Mutating a minibinder against a DUF2625 domain-containing protein

The target is a DUF2625 domain-containing protein from Enterobacterales, or possibly one domain of it, with the sequence: MREMNQLVNTEDSAWPIIQNWLKDATNHTELLPVNKDLAETALYQLQVTTKSPMGALVYGSGGLLIDNGWLRIAGSGHPRLPRDPVSWTQRPEFAGVRALPIADDVAGGIFALNGGDLGEDTGCVG

The starting design is a minibinder of 89 residues: GRYIVVITLEQFALFLLFALKYMGKSEESLEKFTKYFLEEVKKFDKKVEKEAKKTKLTKEELKILKRFYKDSLDDSVEEFLQNAFEFAN

Folding the sequences together gives this model.
């Protein structure tokens, strides 16, 4: 397990680039405020650095609501999106699935990370 | 029924960028975003024959995504999943 000072990167963080993308976006986006304790817990459990865009989003926000929540991307947790990828993957609906959920949409779709091959058909699981 | 789109850590930046390009407040935009993202994943994958060509990415966006891809290779997705399950236990 890496320590927090090995996970949090100030010089090589992806966070400033993500913030610029959000500022340049033409659709409506809302970053939920970060809670420091939740951010540290979620990132430590996840073991991803903030050089990774997912790590930066989890550490830097309580979540990201795109177009009033038509797409919801997990951060470290907030009352309006009370989930992070680690606690989300521990829910019963992911038993036996080697996936780390990171977003869902209003149509019932879930986006999740896997440890599989790049470019493999992700498929839909009904 | 419920469905899952499975991606990799390296593809998260592309996922986010395409959400910002193609999402809106409609079922049509959800379908467009998902379709365009999955199509671009296949082109971005370095493991298939690269007949690279018709990309929806600008040159600047591709440069940033290549940086994020390289930085994400420092982490193992399998170690993510094992760590997440170990904390659950």
């Amino acid at each position: 397990m890496r320590e927090m000072n090995q996970l949090v990167n100030t010089e090589d963080s992806a966070w400033p680039i993500i913030q610029n993308w959000l500022k340049d976006a033409t659709n409506h986006t809302e970053l939920l405020p970060v809670n420091k304790d939740l951010a540290e817990t979620a990132l430590y459990q996840l073991q991803v650095t903030t050089k990774s865009p997912m790590g930066a989003l989890v550490y830097g926000s309580g979540g990201l609501l795109i177009d009033n929540g038509w797409l919801r991307i997990a951060g470290s947790g907030h009352p309006r999106l009370p989930r992070d990828p680690v606690s989300w993957t521990q829910r019963p609906e992911f038993a036996g699935v080697r996936a780390l959920p990171i977003a869902d949409d209003v149509a019932g779709g879930i986006f999740a990370l896997n440890g599989g091959d790049l470019g493999e058909d992700t498929g839909c699981v009904g | 029924g419920r469905y899952i789109v499975v991606i990799t850590l390296e593809q998260f930046a592309l996922f986010l960028l395409f959400a910002l390009k193609y999402m809106g407040k409609s079922e049509e935009s959800l379908e467009k975003f998902t379709k365009y993202f999955l199509e671009e994943v296949k082109k971005f994958d370095k493991k298939v024959e690269k007949e690279a060509k018709k990309t929806k990415l600008t040159k600047e966006e591709l440069k940033i995504l290549k940086r994020f891809y390289k930085d994400s290779l420092d982490d193992s997705v399998e170690e993510f999943l094992q760590n997440a399950f170990e904390f659950a236990n």

The site combines a strand edge with a largely hydrophobic surface. The binder's strand pairs with target Ile110 and Ala112, while its first helix lies across target Trp21, Pro53, Met54, Ile73, Ile102 and Phe111. The following loop reaches target Asn27, Asp67 and Trp70, and the third and fourth helices extend toward target Lys51, Val48 and Leu100.

All structures and binding effects described here come from computation, not experiment. Each round mutates the best design so far, called the template, and is compared with it.

1. I4S, F12Y and D74E together are predicted to impair binding. In the strand, binder Ser4 forms a backbone hydrogen bond with target Val125, which Ile4 only grazed. In the first helix, binder Tyr12 keeps target Pro53, Met54 and Ile102 but loses Leu57 and Ile73. Binder Glu74 preserves the salt bridge to target Lys51. No single cause can be assigned, and the starting design remains the template.

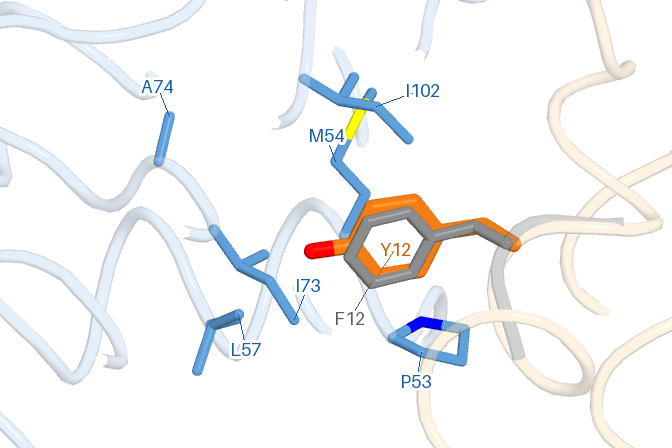
F12Y beside target Pro53, Met54, Leu57, Ile73 and Ile102, with the old side chain in gray, the new one in orange and target residues in blue. Only one of the repeated predictions is pictured each time, with dashes for its possible hydrogen bonds; the text follows the consensus of the predictions, so the two can differ.

2. Q11M, L20M and F87L leave predicted binding about the same. Binder position 11 has no steady contact before or after, and Met20 covers target Trp21, Leu22 and Ala25 as leucine did. In the fourth helix, binder Leu87 gives up the packing on target Met1, Tyr44 and Gln45, which suggests that those contacts contribute little. The mutations are not kept.

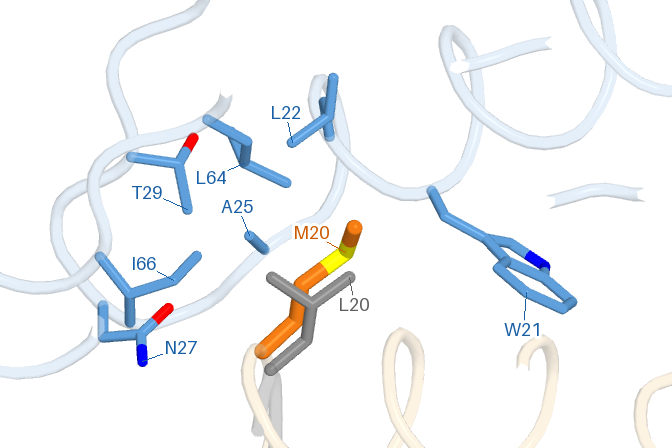
L20M with target Trp21, Leu22, Ala25 and Asn27.

3. The combination of I4F, V6Q and F87Y is predicted to impair binding. On the binder's strand, Phe4 packs against target Phe94, Ile110 and Val125, and Gln6 adds a hydrogen bond to target Asn114. However, binder Tyr87 has no steady contact, and the loop at binder Gly24 and Lys25 loses interactions with target Asp67, Asn68 and Trp70. Extra strand contacts do not ensure a better design, and the set is dropped.

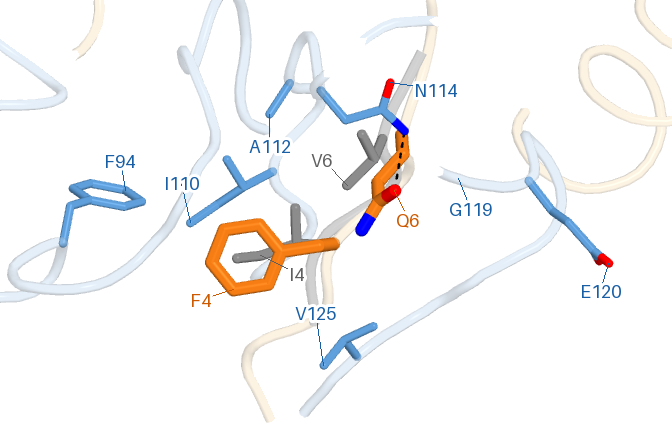
V6Q and I4F with target Phe94, Ile110, Asn114 and Val125.

4. M23F alone is predicted to impair binding. In the loop after the first helix, binder Phe23 still packs on target Ile66, Trp70 and Leu71 and adds Asp67. Backbone hydrogen bonds are lost, though, from this residue to target Asn27 and from binder Gly24 to target Asp67. A rigid ring may fit this spot less easily than flexible methionine, which is retained.

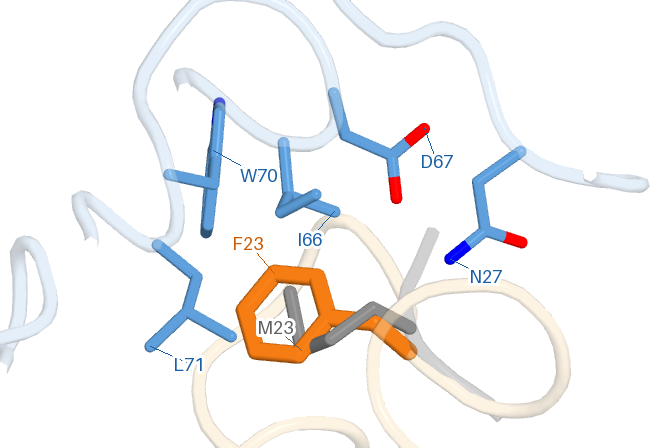
M23F among target Asn27, Ile66, Asp67, Trp70 and Leu71.

5. F12Y, K25P and F80G are jointly predicted to improve binding. Binder Tyr12 packs as in round 1, and Pro25 keeps target Asp67 and Trp70 but loses Asn68. In the fourth helix, binder Gly80 gives up packing on target Val48, Met54, Leu100 and Leu113, while nearby binder Asp75 gains a hydrogen bond to target Ser52. Removing the ring may let this region settle differently, but the round does not separate the mutations. This variant becomes the template.

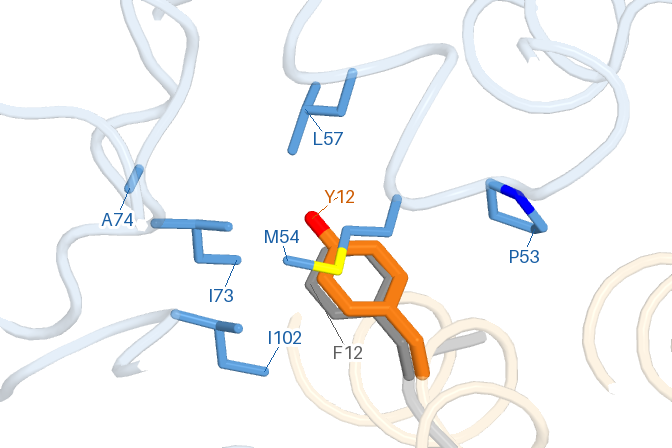
F12Y with target Pro53, Met54, Leu57, Ile73 and Ile102.

6. V6I, L9I and A13T are predicted to impair binding. Binder Ile6 reproduces the contacts of valine, and Thr13 adds target Trp21 to its contact with Pro53. Binder Ile9 keeps target Val48 and Leu113 but loses Met54. Both mutations in the first helix introduce beta-branched residues, which generally suit helices less well and could contribute to the loss. The template stands.

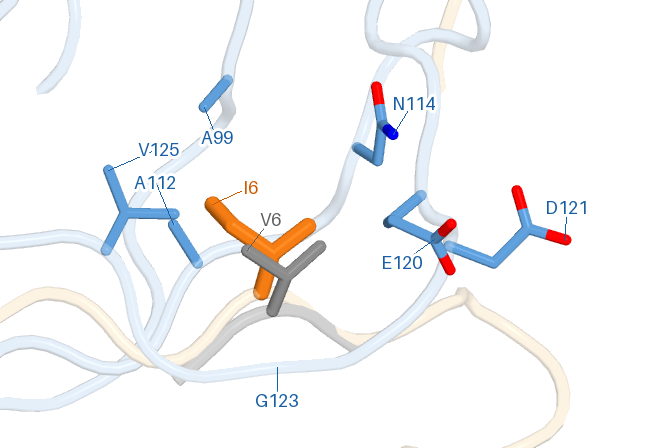
V6I near target Ala112, Asn114, Gly123 and Val125.

7. T8I, F15H and S72T are predicted to impair binding severely. No reliable bound arrangement emerges, so the new contacts are unknown. In the template, binder Thr8 rests on target Asp121, Ser72 grazes target Ser52 and Pro53, and Phe15 packs among target Ile73, Ile102, Ala103 and Phe111. Polar histidine in that hydrophobic patch is a plausible cause, although it is not tested alone. None of the mutations is kept.

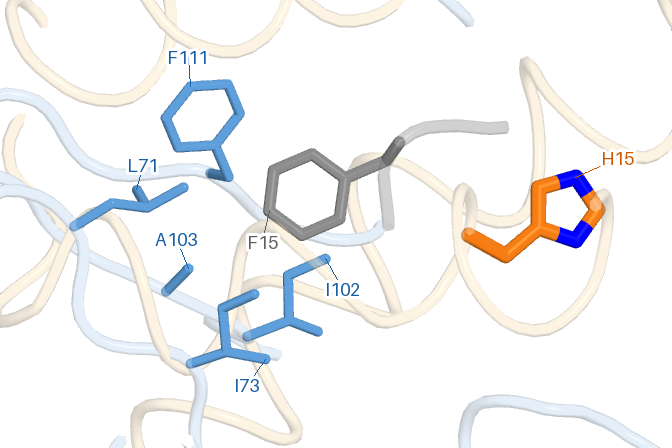
F15H, overlaid on the template's pose, with target Leu71, Ile73, Ile102, Ala103 and Phe111.

8. R67E, D75G and G80V are predicted to impair binding. In the third helix, binder Glu67 loses the hydrogen bonds that arginine made to the backbone of target Asp12 and Ser13. Binder Gly75 loses a salt bridge to target Arg2, hydrogen bonds to Thr49 and Ser52, and packing on Val48. Binder Val80 makes only marginal contact in return. The lost polar interactions probably matter, and the set is discarded.

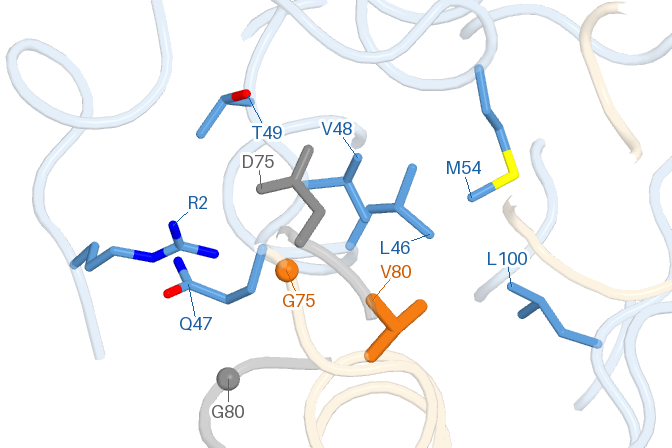
D75G and G80V with target Arg2, Leu46, Val48, Thr49 and Leu100.

9. S26Q, A84F and E86Y are predicted to impair binding severely. Binder Gln26 packs on target Trp70, while binder Met23 and Glu27 lose that contact. In the fourth helix, binder Phe84 meets target Val86, Thr89 and Leu100, whereas alanine touched Leu46, and binder Tyr86 has no steady partner. The added bulk may displace the helix, but the contacts do not explain so large a loss. The template is unchanged.

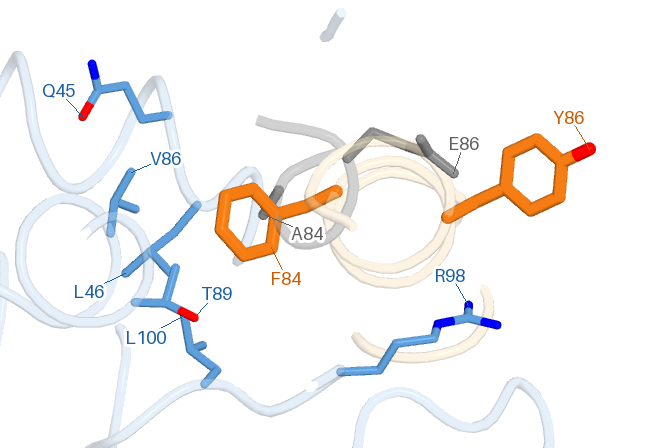
A84F and E86Y near target Leu46, Val86, Thr89, Arg98 and Leu100.

10. The reversion P25K has no clear effect on predicted binding. Binder Lys25 regains target Asn68 while keeping Asp67 and Trp70. The predicted gain in round 5 therefore seems not to depend on proline, which points toward F80G, F12Y or their combination. Pro25 stays in the template.

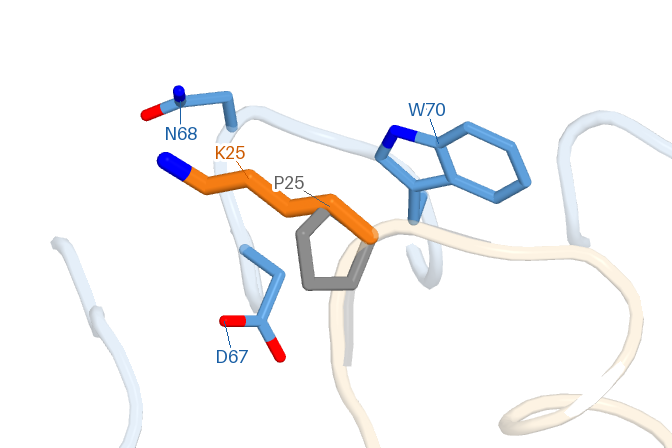
P25K beside target Asp67, Asn68 and Trp70.

11. With V5F, predicted binding is essentially unchanged. Like valine, binder Phe5 packs on target Phe111 and forms backbone hydrogen bonds with Ile110 and Ala112. Strand pairing uses main-chain atoms, which may explain why either hydrophobic side chain serves. Val5 is retained.

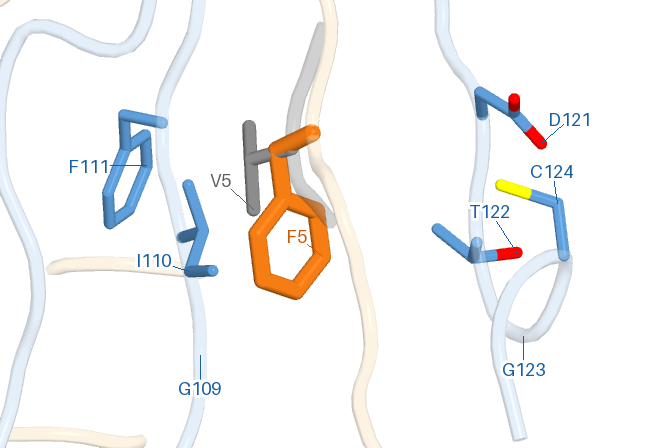
V5F with target Gly109, Ile110, Phe111 and Cys124.

12. Y12W is likewise predicted to leave binding about the same. Binder Trp12 keeps target Pro53, Met54 and Ile102 and reaches Leu57, while binder Leu20 loses a backbone hydrogen bond to target Asn27. The site appears to accommodate a larger aromatic ring without rewarding it, and Tyr12 stays.

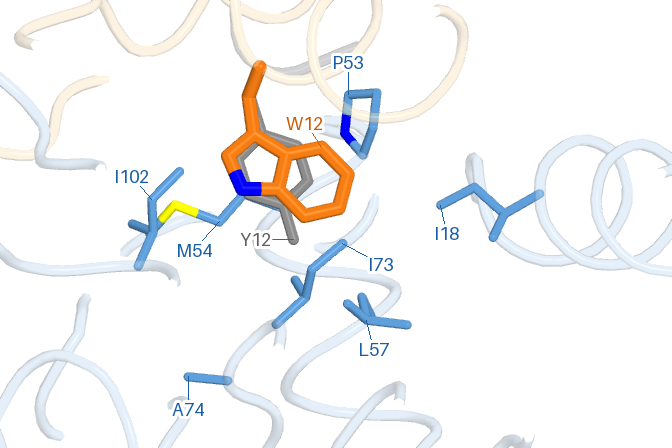
Y12W among target Pro53, Met54, Leu57, Ile73 and Ile102.

13. I7M is predicted to improve binding. At the end of the strand, binder Met7 keeps the packing on target Ile102 and Leu113 and adds Phe111. Its backbone, already paired with target Ala112, also bonds to Asn114 and Asp121. Elsewhere, binder Leu38 gains contact with target Gly123, and binder Ser72 a hydrogen bond to target Ser52. The longer, unbranched side chain probably reaches further into the hydrophobic surface while letting the strand seat closely. This variant becomes the template.

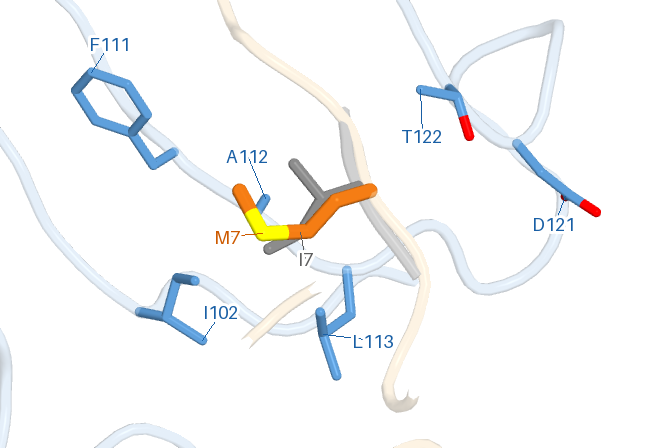
I7M with target Ile102, Phe111, Ala112, Leu113 and Asp121.

14. Combined, I4S, M23F and T34A are predicted to impair binding. Binder Ser4 keeps its backbone bond to target Val125 but loses packing on Ile110 and Leu118, and neighboring binder Tyr3 loses its pairing with Ile110. Binder Ala34, in the second helix, gives up a faint contact with target Phe111. Binder Phe23 this time retains all of methionine's contacts, so the lost Asn27 bond of round 4 is not an inevitable result of the ring. The loosened strand may contribute, and the set is dropped.

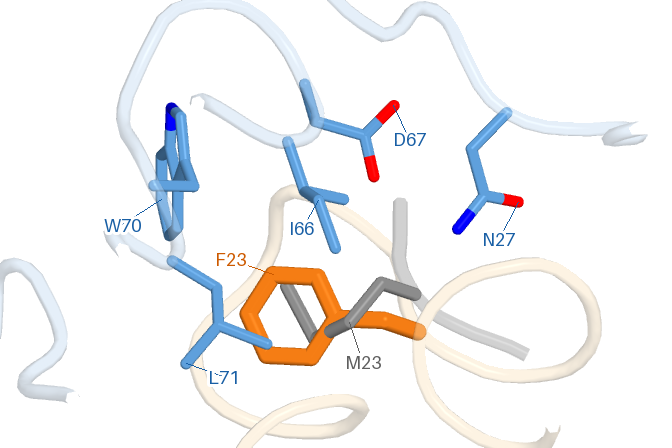
M23F with target Asn27, Ile66, Asp67, Trp70 and Leu71.

15. L30A is predicted to impair binding. In the second helix, binder Leu30 packs on target Trp70 and Asp105, whereas alanine only brushes Asp105. Binder Met7 also loses target Leu113, and binder Glu78 its salt bridge to target Arg98. A methyl group is probably too short to fill this space and steady the interface, so Leu30 is kept.

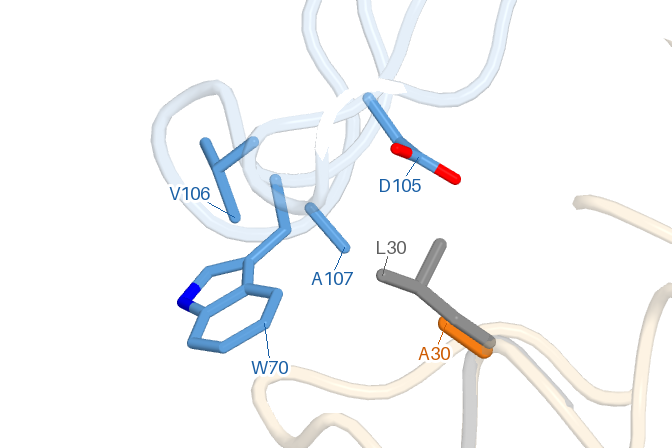
L30A beside target Trp70, Asp105, Val106 and Ala107.

16. Y3F makes little difference to predicted binding. Binder Phe3 loses the hydrogen bond to target Asp105 and contact with Gly109, but keeps the packing on Cys124 and backbone pairing with Ile110. The hydroxyl thus appears dispensable, although the template retains Tyr3.

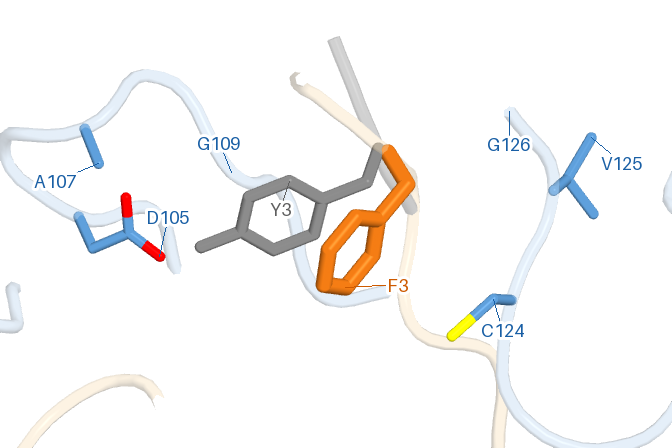
Y3F with target Asp105, Gly109 and Cys124.

17. R67K, D71S and F85M together are predicted to be neutral for binding. Binder Lys67 replaces a hydrogen bond to the backbone of target Asp12 with a salt bridge to that residue, and also packs on Ile17. Binder Ser71 still touches target Lys51, and binder Met85 covers target Gly96, Val97 and Arg98 as phenylalanine did. Each replacement seems to preserve its predecessor's role, and the template stays as it is.

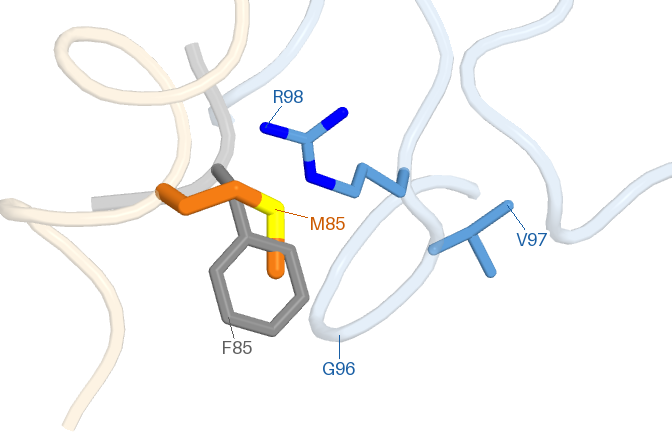
F85M beside target Gly96, Val97 and Arg98.

The best design overall comes from round 13 and carries I7M, F12Y, K25P and F80G. Its modelled interface is confident, and it is predicted to bind far better than the starting design. Its sequence is: GRYIVVMTLEQYALFLLFALKYMGPSEESLEKFTKYFLEEVKKFDKKVEKEAKKTKLTKEELKILKRFYKDSLDDSVEEGLQNAFEFAN

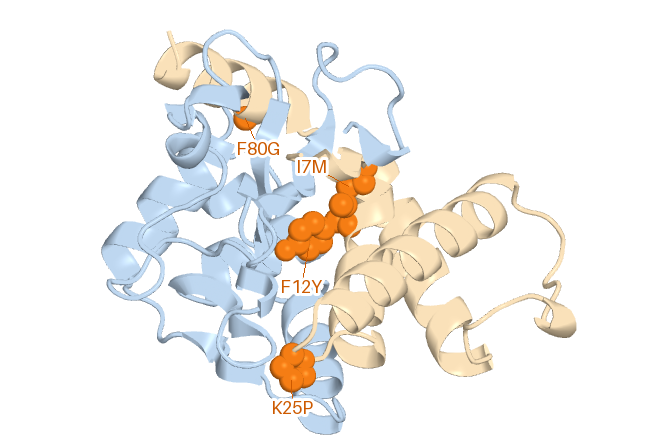
The whole final complex, with the target in pale blue, the binder in pale orange and side chains that differ from the start as orange spheres.

The predictions favor a binder whose strand pairs along target Ile110, Ala112 and Asn114, with methionine rather than isoleucine at position 7 to reach target Ile102, Phe111 and Leu113. The first helix should present hydrophobic side chains. The favored design places an aromatic ring at position 12 against target Pro53 and Met54, Phe15 beside target Ile73 and Phe111, and leucines over target Trp21. Around target Trp70, single mutations support flexible Met23 over phenylalanine and Leu30 over alanine.

Evidence from combined mutations is less certain. It favors a positive residue at binder position 67 near target Asp12, Asp75 facing target Arg2, Thr49 and Ser52, and small residues at binder positions 80 and 84. It also cautions against serine at position 4, histidine at position 15 and beta-branching at positions 9 and 13. Binder positions 3, 5 and 25 tolerate the alternatives tried, and larger rings at positions 5 and 12 bring no predicted gain.